# Editing a minibinder against a DUF4397 domain surface

The surface covered by this helical, 86-residue minibinder belonged to a DUF4397 domain-containing protein from Bacteroidales. It consisted of strands bearing hydrophobic and polar side chains, bordered by loops with acidic and basic residues. All structures and binding effects described here were computed, and none was measured.

Target sequence: MRTFLKIGLCLLLAAGFFACEKDETPTTGRVKVSCKSSDGLKSFIIYTDVEPPKNIIYTKENPQDNFSVDFNPGNYIYTFVKSSGTSSGLEMFQIRAGRTTKISYNNGSPTIDY

Starting binder sequence: MRELMRRFFREHPDQVRFVARLFRRGDRASAERLLAELRRDGYSEDEIAVLLAVAKENLGAQFERLGADGFVERNADRLERAVAAQ

Backbone model:
Amino acid sequence: MRTFLKIGLCLLLAAGFFACEKDETPTTGRVKVSCKSSDGLKSFIIYTDVEPPKNIIYTKENPQDNFSVDFNPGNYIYTFVKSSGTSSGLEMFQIRAGRTTKISYNNGSPTIDY
Amino acid sequence: MRELMRRFFREHPDQVRFVARLFRRGDRASAERLLAELRRDGYSEDEIAVLLAVAKENLGAQFERLGADGFVERNADRLERAVAAQ
Repeated sequence: MRTFLKIGLCLLLAAGFFACEKDETPTTGRVKVSCKSSDGLKSFIIYTDVEPPKNIIYTKENPQDNFSVDFNPGNYIYTFVKSSGTSSGLEMFQIRAGRTTKISYNNGSPTIDY
Repeated sequence: MRELMRRFFREHPDQVRFVARLFRRGDRASAERLLAELRRDGYSEDEIAVLLAVAKENLGAQFERLGADGFVERNADRLERAVAAQ
């Protein structure tokens, strides 16, 4: 199912007018995550914005370099987990349609830029 | 202004919650960067002023409890004064 949705989404973007409302407003936003292999990261995790956060919607295993992922607009919570098991803590962030939110691990002191 | 607040809080409750939470947690710099980006996304100066008023008055928790219509009913005069003072 997810594979077919990804292919369908690509075709929709190429065609420019199926299924989506005919304005040019983007429907998803992007988060770019900056990190390095030397950071010793086991995972990067995104949760839905529910307190306490328990619903994982994305996990990047063993991030070794910068990566990005697209999500529906909305509020989310992230954390970095080191190979030691120590987390950077839970931090909230926002995805806006057609925009990129930037999260940097920054040597264990994560930063965010909108 | 009251009708603008009612419509805005109904249409963008997640923005109200997020900006208020950033201010409460002391992450004012991130909130101010987001407010600047919302101008680029087409939010009006009045909408941005209202978001800032909710955050500065520390009303985010009340917004969560009452929802858009109840929040406006209780706080419209206060928020209008806070916006005007900016």

On the binder's second helix, Phe18 lay against target Asn75, Met92, Phe93 and Gln94, while Arg21 and Arg25 paired with target Asp49 and Glu51. On its third helix, Leu34 rested on target Gln94 and Tyr114, and Asp41 paired with target Arg96 and Arg99. Each round applied an edit to the best binder so far, the running best.

## Round 1: Isoleucine 48 to arginine

Changing isoleucine 48 to arginine was expected to help, and the edit was carried forward. Neither side chain, on the fourth helix, kept contact with the target. Elsewhere, binder Arg25 switched from target Glu51 to Glu91, and binder Arg40 settled against target Arg99. Binder Glu37 traded its packing and salt bridge with target Arg96 for a backbone hydrogen bond. Any benefit was presumably indirect.

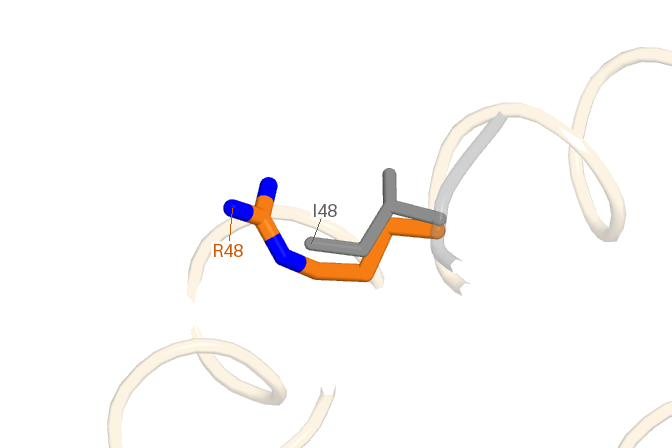
Isoleucine 48 (gray) to arginine (orange), with no target residue (blue in other close-ups) near enough to draw. In every panel, a dashed line is a polar contact in that particular model; the text counts only contacts that most of the models share.

## Round 2: Leucine 34 to serine

Editing leucine 34 to serine gave a far poorer predicted binder. The leucine had rested against target Gln94, Arg96 and Tyr114 in the running best, whereas the variant could not be placed reliably. A small polar side chain probably left that patch unfilled.

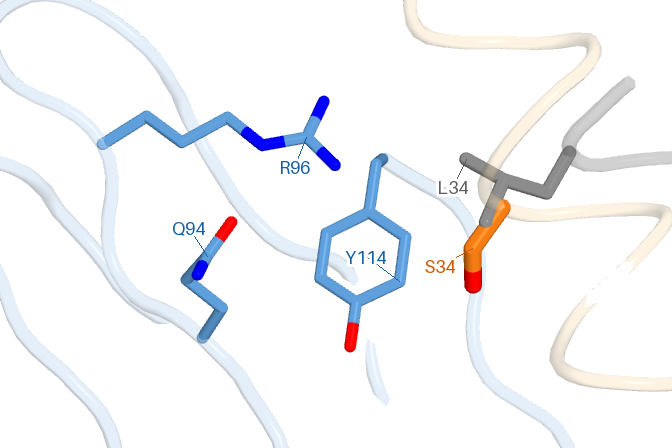
Leucine 34 to serine, beside target Gln94, Arg96 and Tyr114.

## Round 3: Phenylalanine 18 to asparagine

Phenylalanine 18 to asparagine was computed to be strongly unfavorable. The ring had covered target Asn75 and the strand from Met92 to Gln94, and without it no dependable binding arrangement emerged. A short amide likely could not replace so broad a nonpolar face.

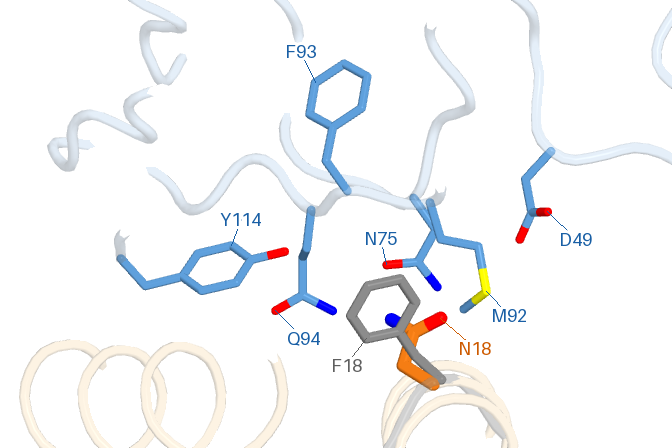
Phenylalanine 18 to asparagine, overlaid on the earlier pose near target Asn75, Met92, Phe93 and Gln94.

## Round 4: Glutamine 15 to arginine

Glutamine 15 to arginine, on the second helix, was expected to hurt badly. The glutamine had hydrogen-bonded to target Gln94; with arginine, the binder's placement became uncertain. Extra length, or positive charge near target Arg96, may have been responsible.

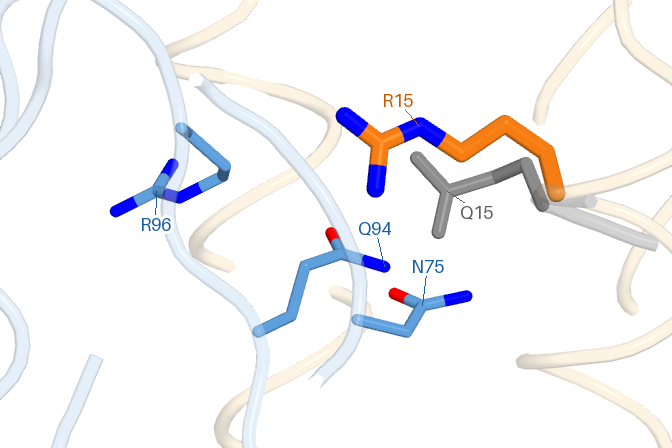
Glutamine 15 to arginine, overlaid on the earlier pose near target Asn75, Gln94 and Arg96.

## Round 5: Arginine 21 to leucine

Changing arginine 21 to leucine made a poorer predicted binder. Leucine still touched target Met92 but could not form the salt bridge to Asp49. Binder Leu22 and Arg25 also came away from Met92, and binder Glu37 lost its hydrogen bond to target Arg96. New packing of binder Phe18 against target Tyr114 apparently did not compensate.

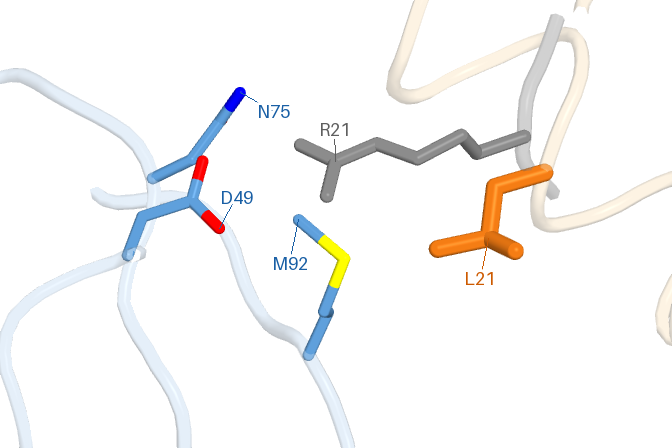
Arginine 21 to leucine, with target Asp49, Asn75 and Met92.

## Round 6: Arginine 25 to glutamine

Arginine 25 to glutamine was computed to be unfavorable. Arginine had paired with target Glu91 and leaned on Met92, while glutamine made no lasting contact. The position appeared to need reach, positive charge or both.

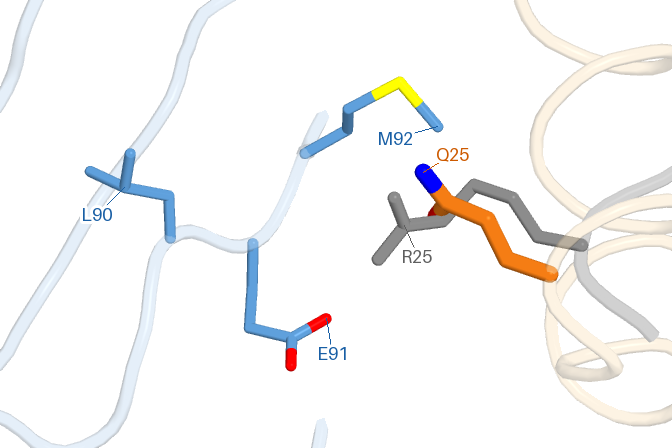
Arginine 25 to glutamine, with target Leu90, Glu91 and Met92.

## Round 7: Phenylalanine 18 to leucine

With phenylalanine 18 changed to leucine, the design was a much poorer predicted binder. The ring's fit over target Met92 and its neighbors gave way to an uncertain complex. Hydrophobicity alone seemed insufficient, perhaps because branched leucine lacks the ring's area and flatness.

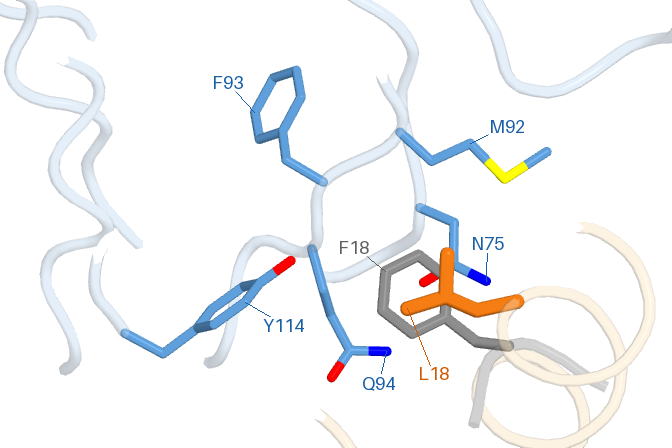
Phenylalanine 18 to leucine, among target Asn75, Met92, Phe93, Gln94 and Tyr114.

## Round 8: Arginine 21 to glutamine

The edit of arginine 21 to glutamine was expected to hurt. Contact with target Met92 survived, but the salt bridge to Asp49 did not. Polar and nonpolar replacements had now both fallen short, suggesting that the charge mattered.

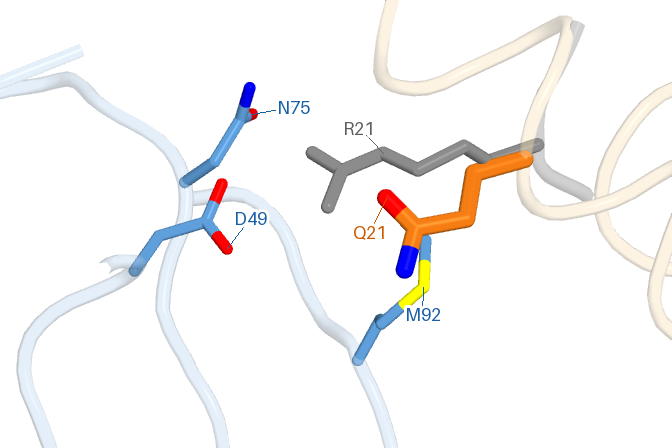
Arginine 21 to glutamine, beside target Asp49, Asn75 and Met92.

## Round 9: Leucine 34 to phenylalanine

Leucine 34 to phenylalanine was computed to be roughly neutral and was not kept. The ring retained contact with target Gln94 and Tyr114, though not Arg96. Binder Phe18 gained packing against Tyr114, while binder Arg33 lost a salt bridge to target Asp113. Set beside serine, this suggested a need for hydrophobic bulk with some freedom of shape.

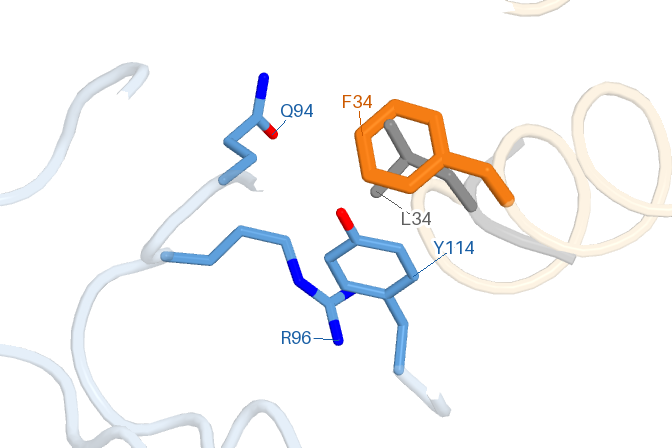
Leucine 34 to phenylalanine, with target Gln94, Arg96 and Tyr114.

## Round 10: Aspartate 41 to asparagine

Turning aspartate 41 to asparagine produced a far poorer predicted binder. The carboxylate had bridged target Arg96 and Arg99, and the variant had no trustworthy position on the target. Because asparagine is nearly the same size, lost charge was the likely cause.

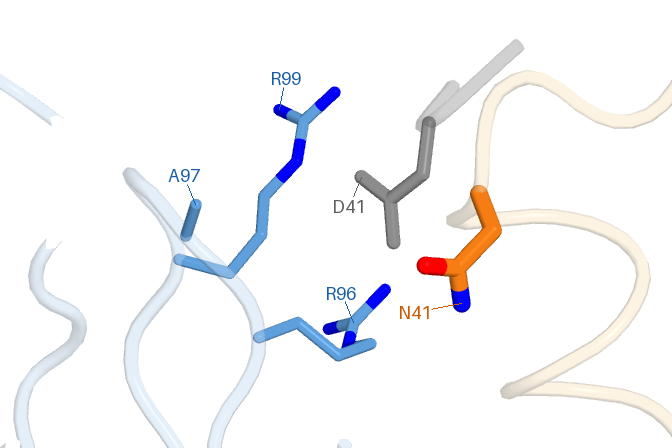
Aspartate 41 to asparagine, overlaid on the earlier pose near target Arg96, Ala97 and Arg99.

## Round 11: Serine 30 to glutamate

Serine 30 to glutamate, on the third helix, was computed to be highly unfavorable. Serine had only grazed target Ile112 and Tyr114, and glutamate left the binding geometry unresolved. With little contact to lose, the cost may have come from bringing a charge against largely nonpolar groups.

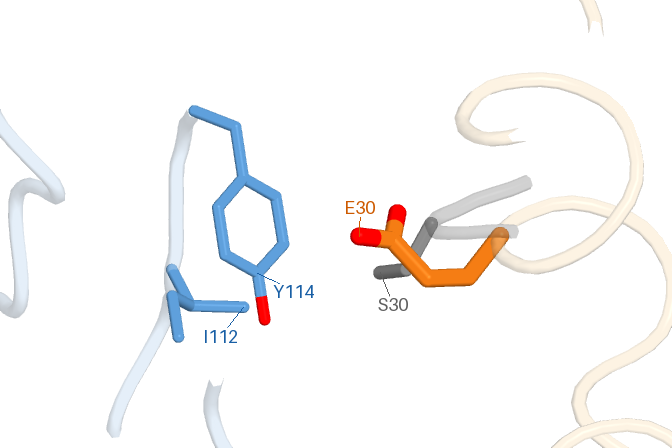
Serine 30 to glutamate, beside target Ile112 and Tyr114.

## Round 12: Phenylalanine 18 to tyrosine

Changing phenylalanine 18 to tyrosine was expected to hurt severely. Although the ring that had covered target Met92 through Gln94 was preserved, no convincing complex resulted. The added hydroxyl may have lacked room or a hydrogen-bonding partner.

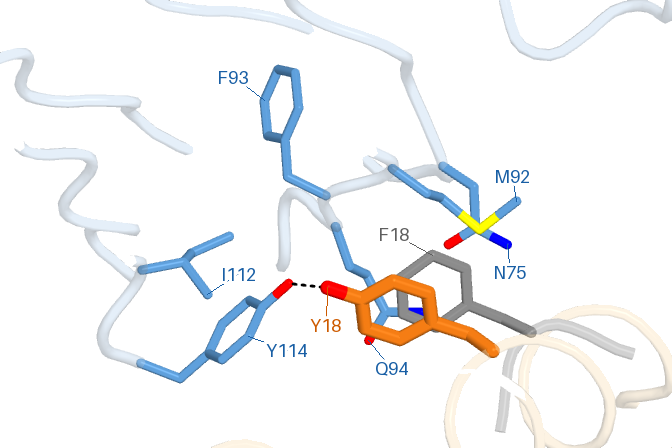
Phenylalanine 18 to tyrosine, near target Asn75, Met92, Phe93 and Gln94.

## Round 13: Serine 30 to tryptophan

Serine 30 to tryptophan yielded a poorer predicted binder. The indole pressed against target Ile112, which serine had merely brushed. That contact did not explain the decline, although so large a ring may have fitted awkwardly.

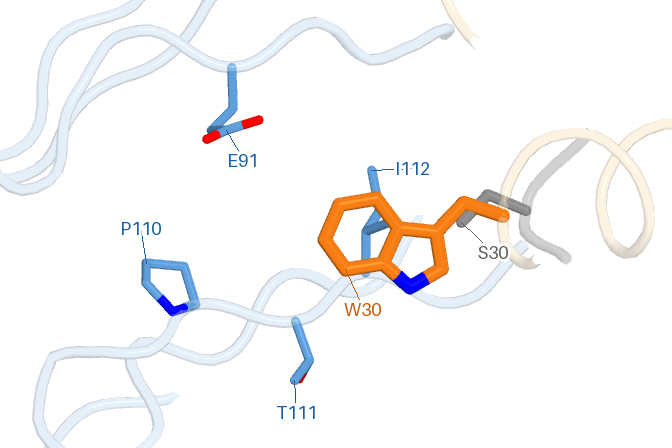
Serine 30 to tryptophan, with target Glu91, Pro110, Thr111 and Ile112.

## Round 14: Phenylalanine 9 to leucine

Phenylalanine 9 to leucine was computed to be favorable, and it joined Arg48 in the running best. This first-helix position had no persistent contact with the target before or after, so the interface offered no explanation.

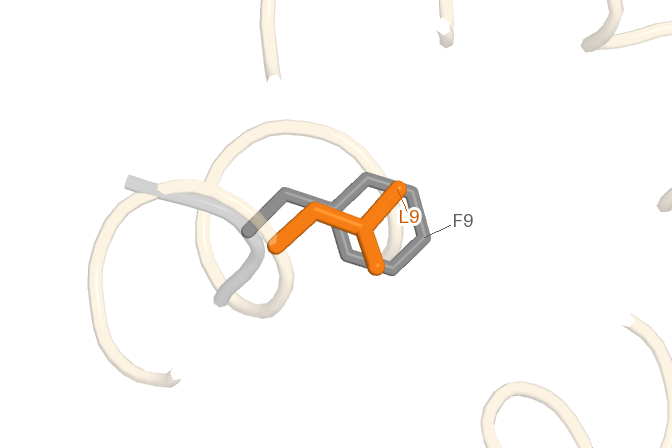
Phenylalanine 9 to leucine, with no target residue close enough to draw.

## Round 15: Glutamate 37 to aspartate

Shortening glutamate 37 to aspartate was expected to hurt greatly. This third-helix residue had lain against target Tyr114 and hydrogen-bonded through its backbone to target Arg96; the variant could not be positioned with confidence. Since the charge was unchanged, reduced reach or aspartate's weaker helix preference could have been the cause.

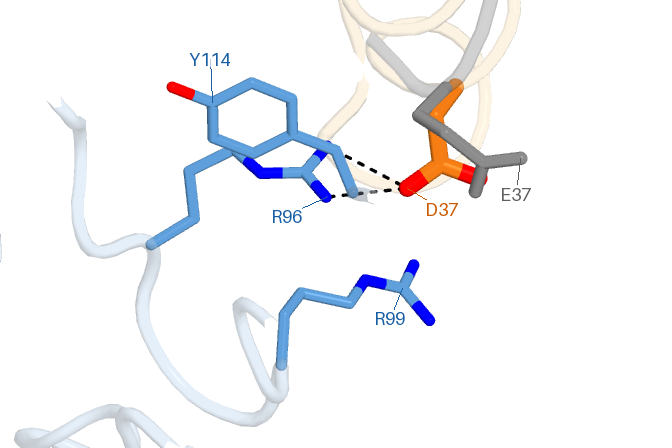
Glutamate 37 to aspartate, with target Arg96, Arg99 and Tyr114.

## Round 16: Phenylalanine 18 to tyrosine

Phenylalanine 18 to tyrosine, now in the design carrying Leu9, again gave a much poorer predicted binder. No reliable arrangement replaced the packing around target Met92 and Phe93, reinforcing the inference that this site could not accommodate the hydroxyl.

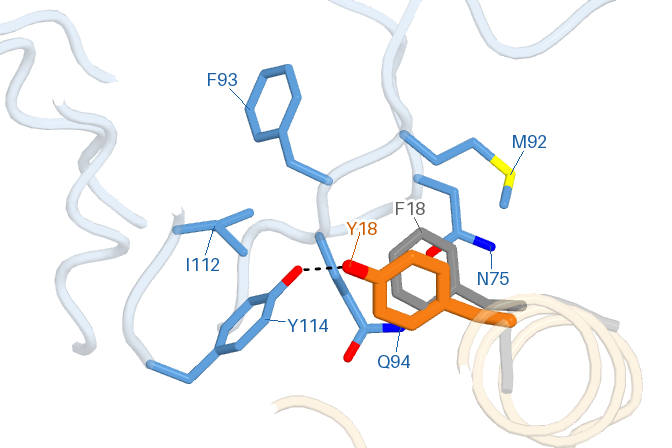
Phenylalanine 18 to tyrosine, among target Asn75, Met92, Phe93, Gln94, Ile112 and Tyr114.

## Round 17: Aspartate 14 to alanine

Aspartate 14 to alanine was expected to make little difference and was not retained. A hydrogen bond from this second-helix residue's backbone to target Asn75 dwindled to a glancing contact. Neither that bond nor the carboxylate seemed to contribute much.

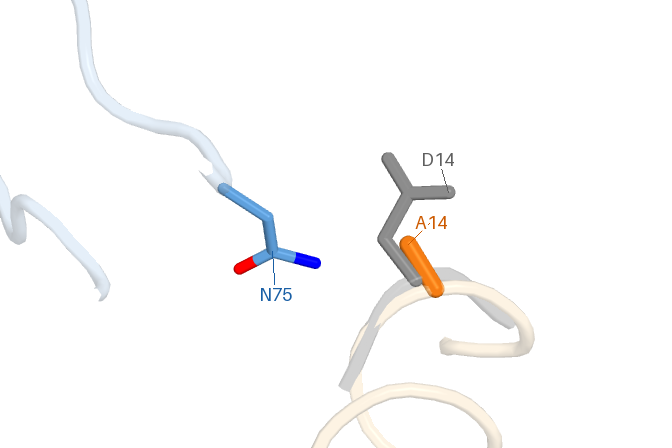
Aspartate 14 to alanine, beside target Asn75.

## Round 18: Serine 30 to glutamine

Serine 30 to glutamine was computed to be strongly favorable and entered the running best. Where serine had hardly reached the target, glutamine lay against Ile112 and Tyr114 and hydrogen-bonded to Tyr114 and the backbone of Met92. These gains apparently outweighed the loss of binder Arg33's salt bridge to target Asp113.

The earlier variants suggested why. Glutamate has similar reach, but it is costly to withdraw from water and cannot donate a hydrogen bond. Tryptophan is bulky and rigid. A slender, neutral amide can both donate and accept hydrogen bonds in a confined space.

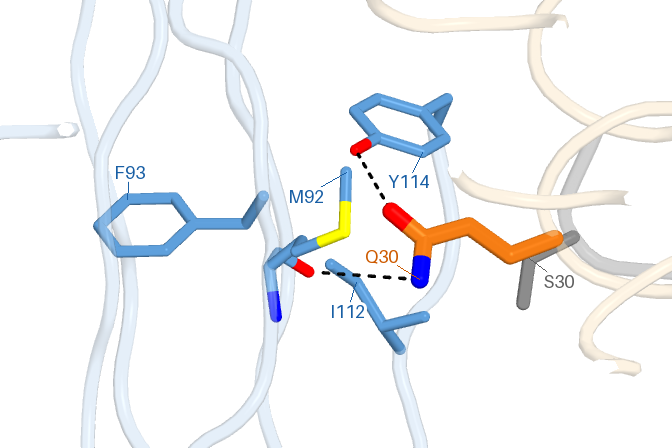
Serine 30 to glutamine, with target Met92, Phe93, Ile112 and Tyr114.

## Round 19: Arginine 25 to glutamine

Applied alongside Gln30, arginine 25 to glutamine was expected to hurt. Arginine had hydrogen-bonded to the backbone of target Leu90, paired with Glu91 and rested on Met92, whereas glutamine only skimmed Met92. Binder Arg33 regained its bridge to target Asp113, apparently without making up the loss.

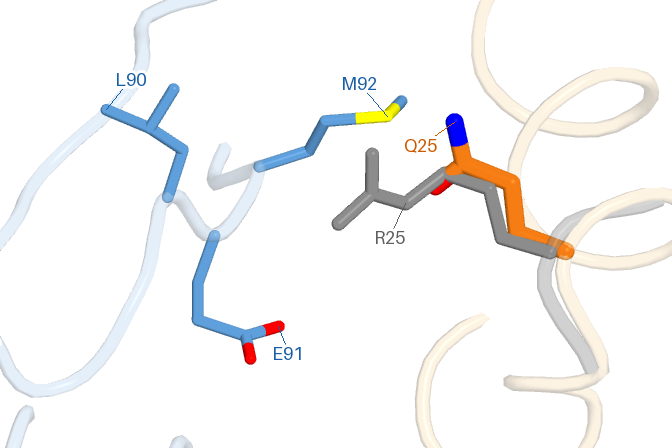
Arginine 25 to glutamine, beside target Leu90, Glu91 and Met92.

## The resulting design

The overall best combined isoleucine 48 to arginine, phenylalanine 9 to leucine and serine 30 to glutamine. It was a far better predicted binder than the start, with a confidently modelled interface.

Final binder sequence: MRELMRRFLREHPDQVRFVARLFRRGDRAQAERLLAELRRDGYSEDERAVLLAVAKENLGAQFERLGADGFVERNADRLERAVAAQ

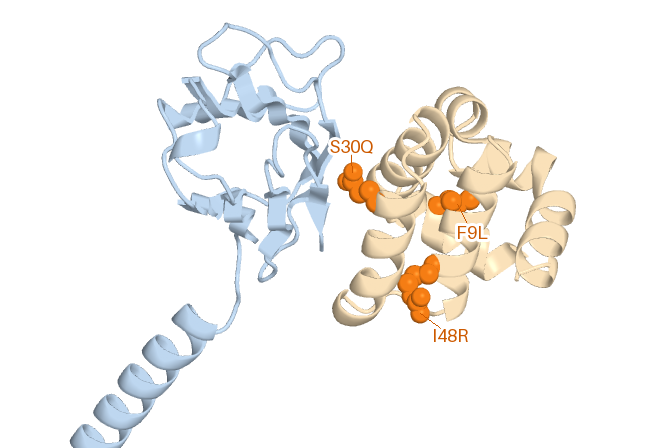
The whole final complex, with the target pale blue, the binder pale orange and side chains that differ from the start as orange spheres.

## What the predictions favored

On the binder's second helix, the predictions favored phenylalanine at 18, over target Met92 through Gln94, in preference to asparagine, leucine or even tyrosine. They also favored glutamine at 15, facing target Gln94, and arginines at 21 and 25, opposite target Asp49 and Glu91.

On the third helix, they favored glutamine at 30, reaching target Tyr114 and the Met92 backbone, and a substantial hydrophobic residue at 34, either leucine or phenylalanine. Glutamate was preferred at 37, and a negative charge at 41, facing target Arg96 and Arg99. Away from the interface, binder Leu9 and Arg48 were favored for unclear reasons.

The changes to avoid, by these predictions, were neutralizing binder positions 21, 25 or 41, shortening 34 or 37, altering the ring at 18, and placing arginine at 15 or glutamate or tryptophan at 30.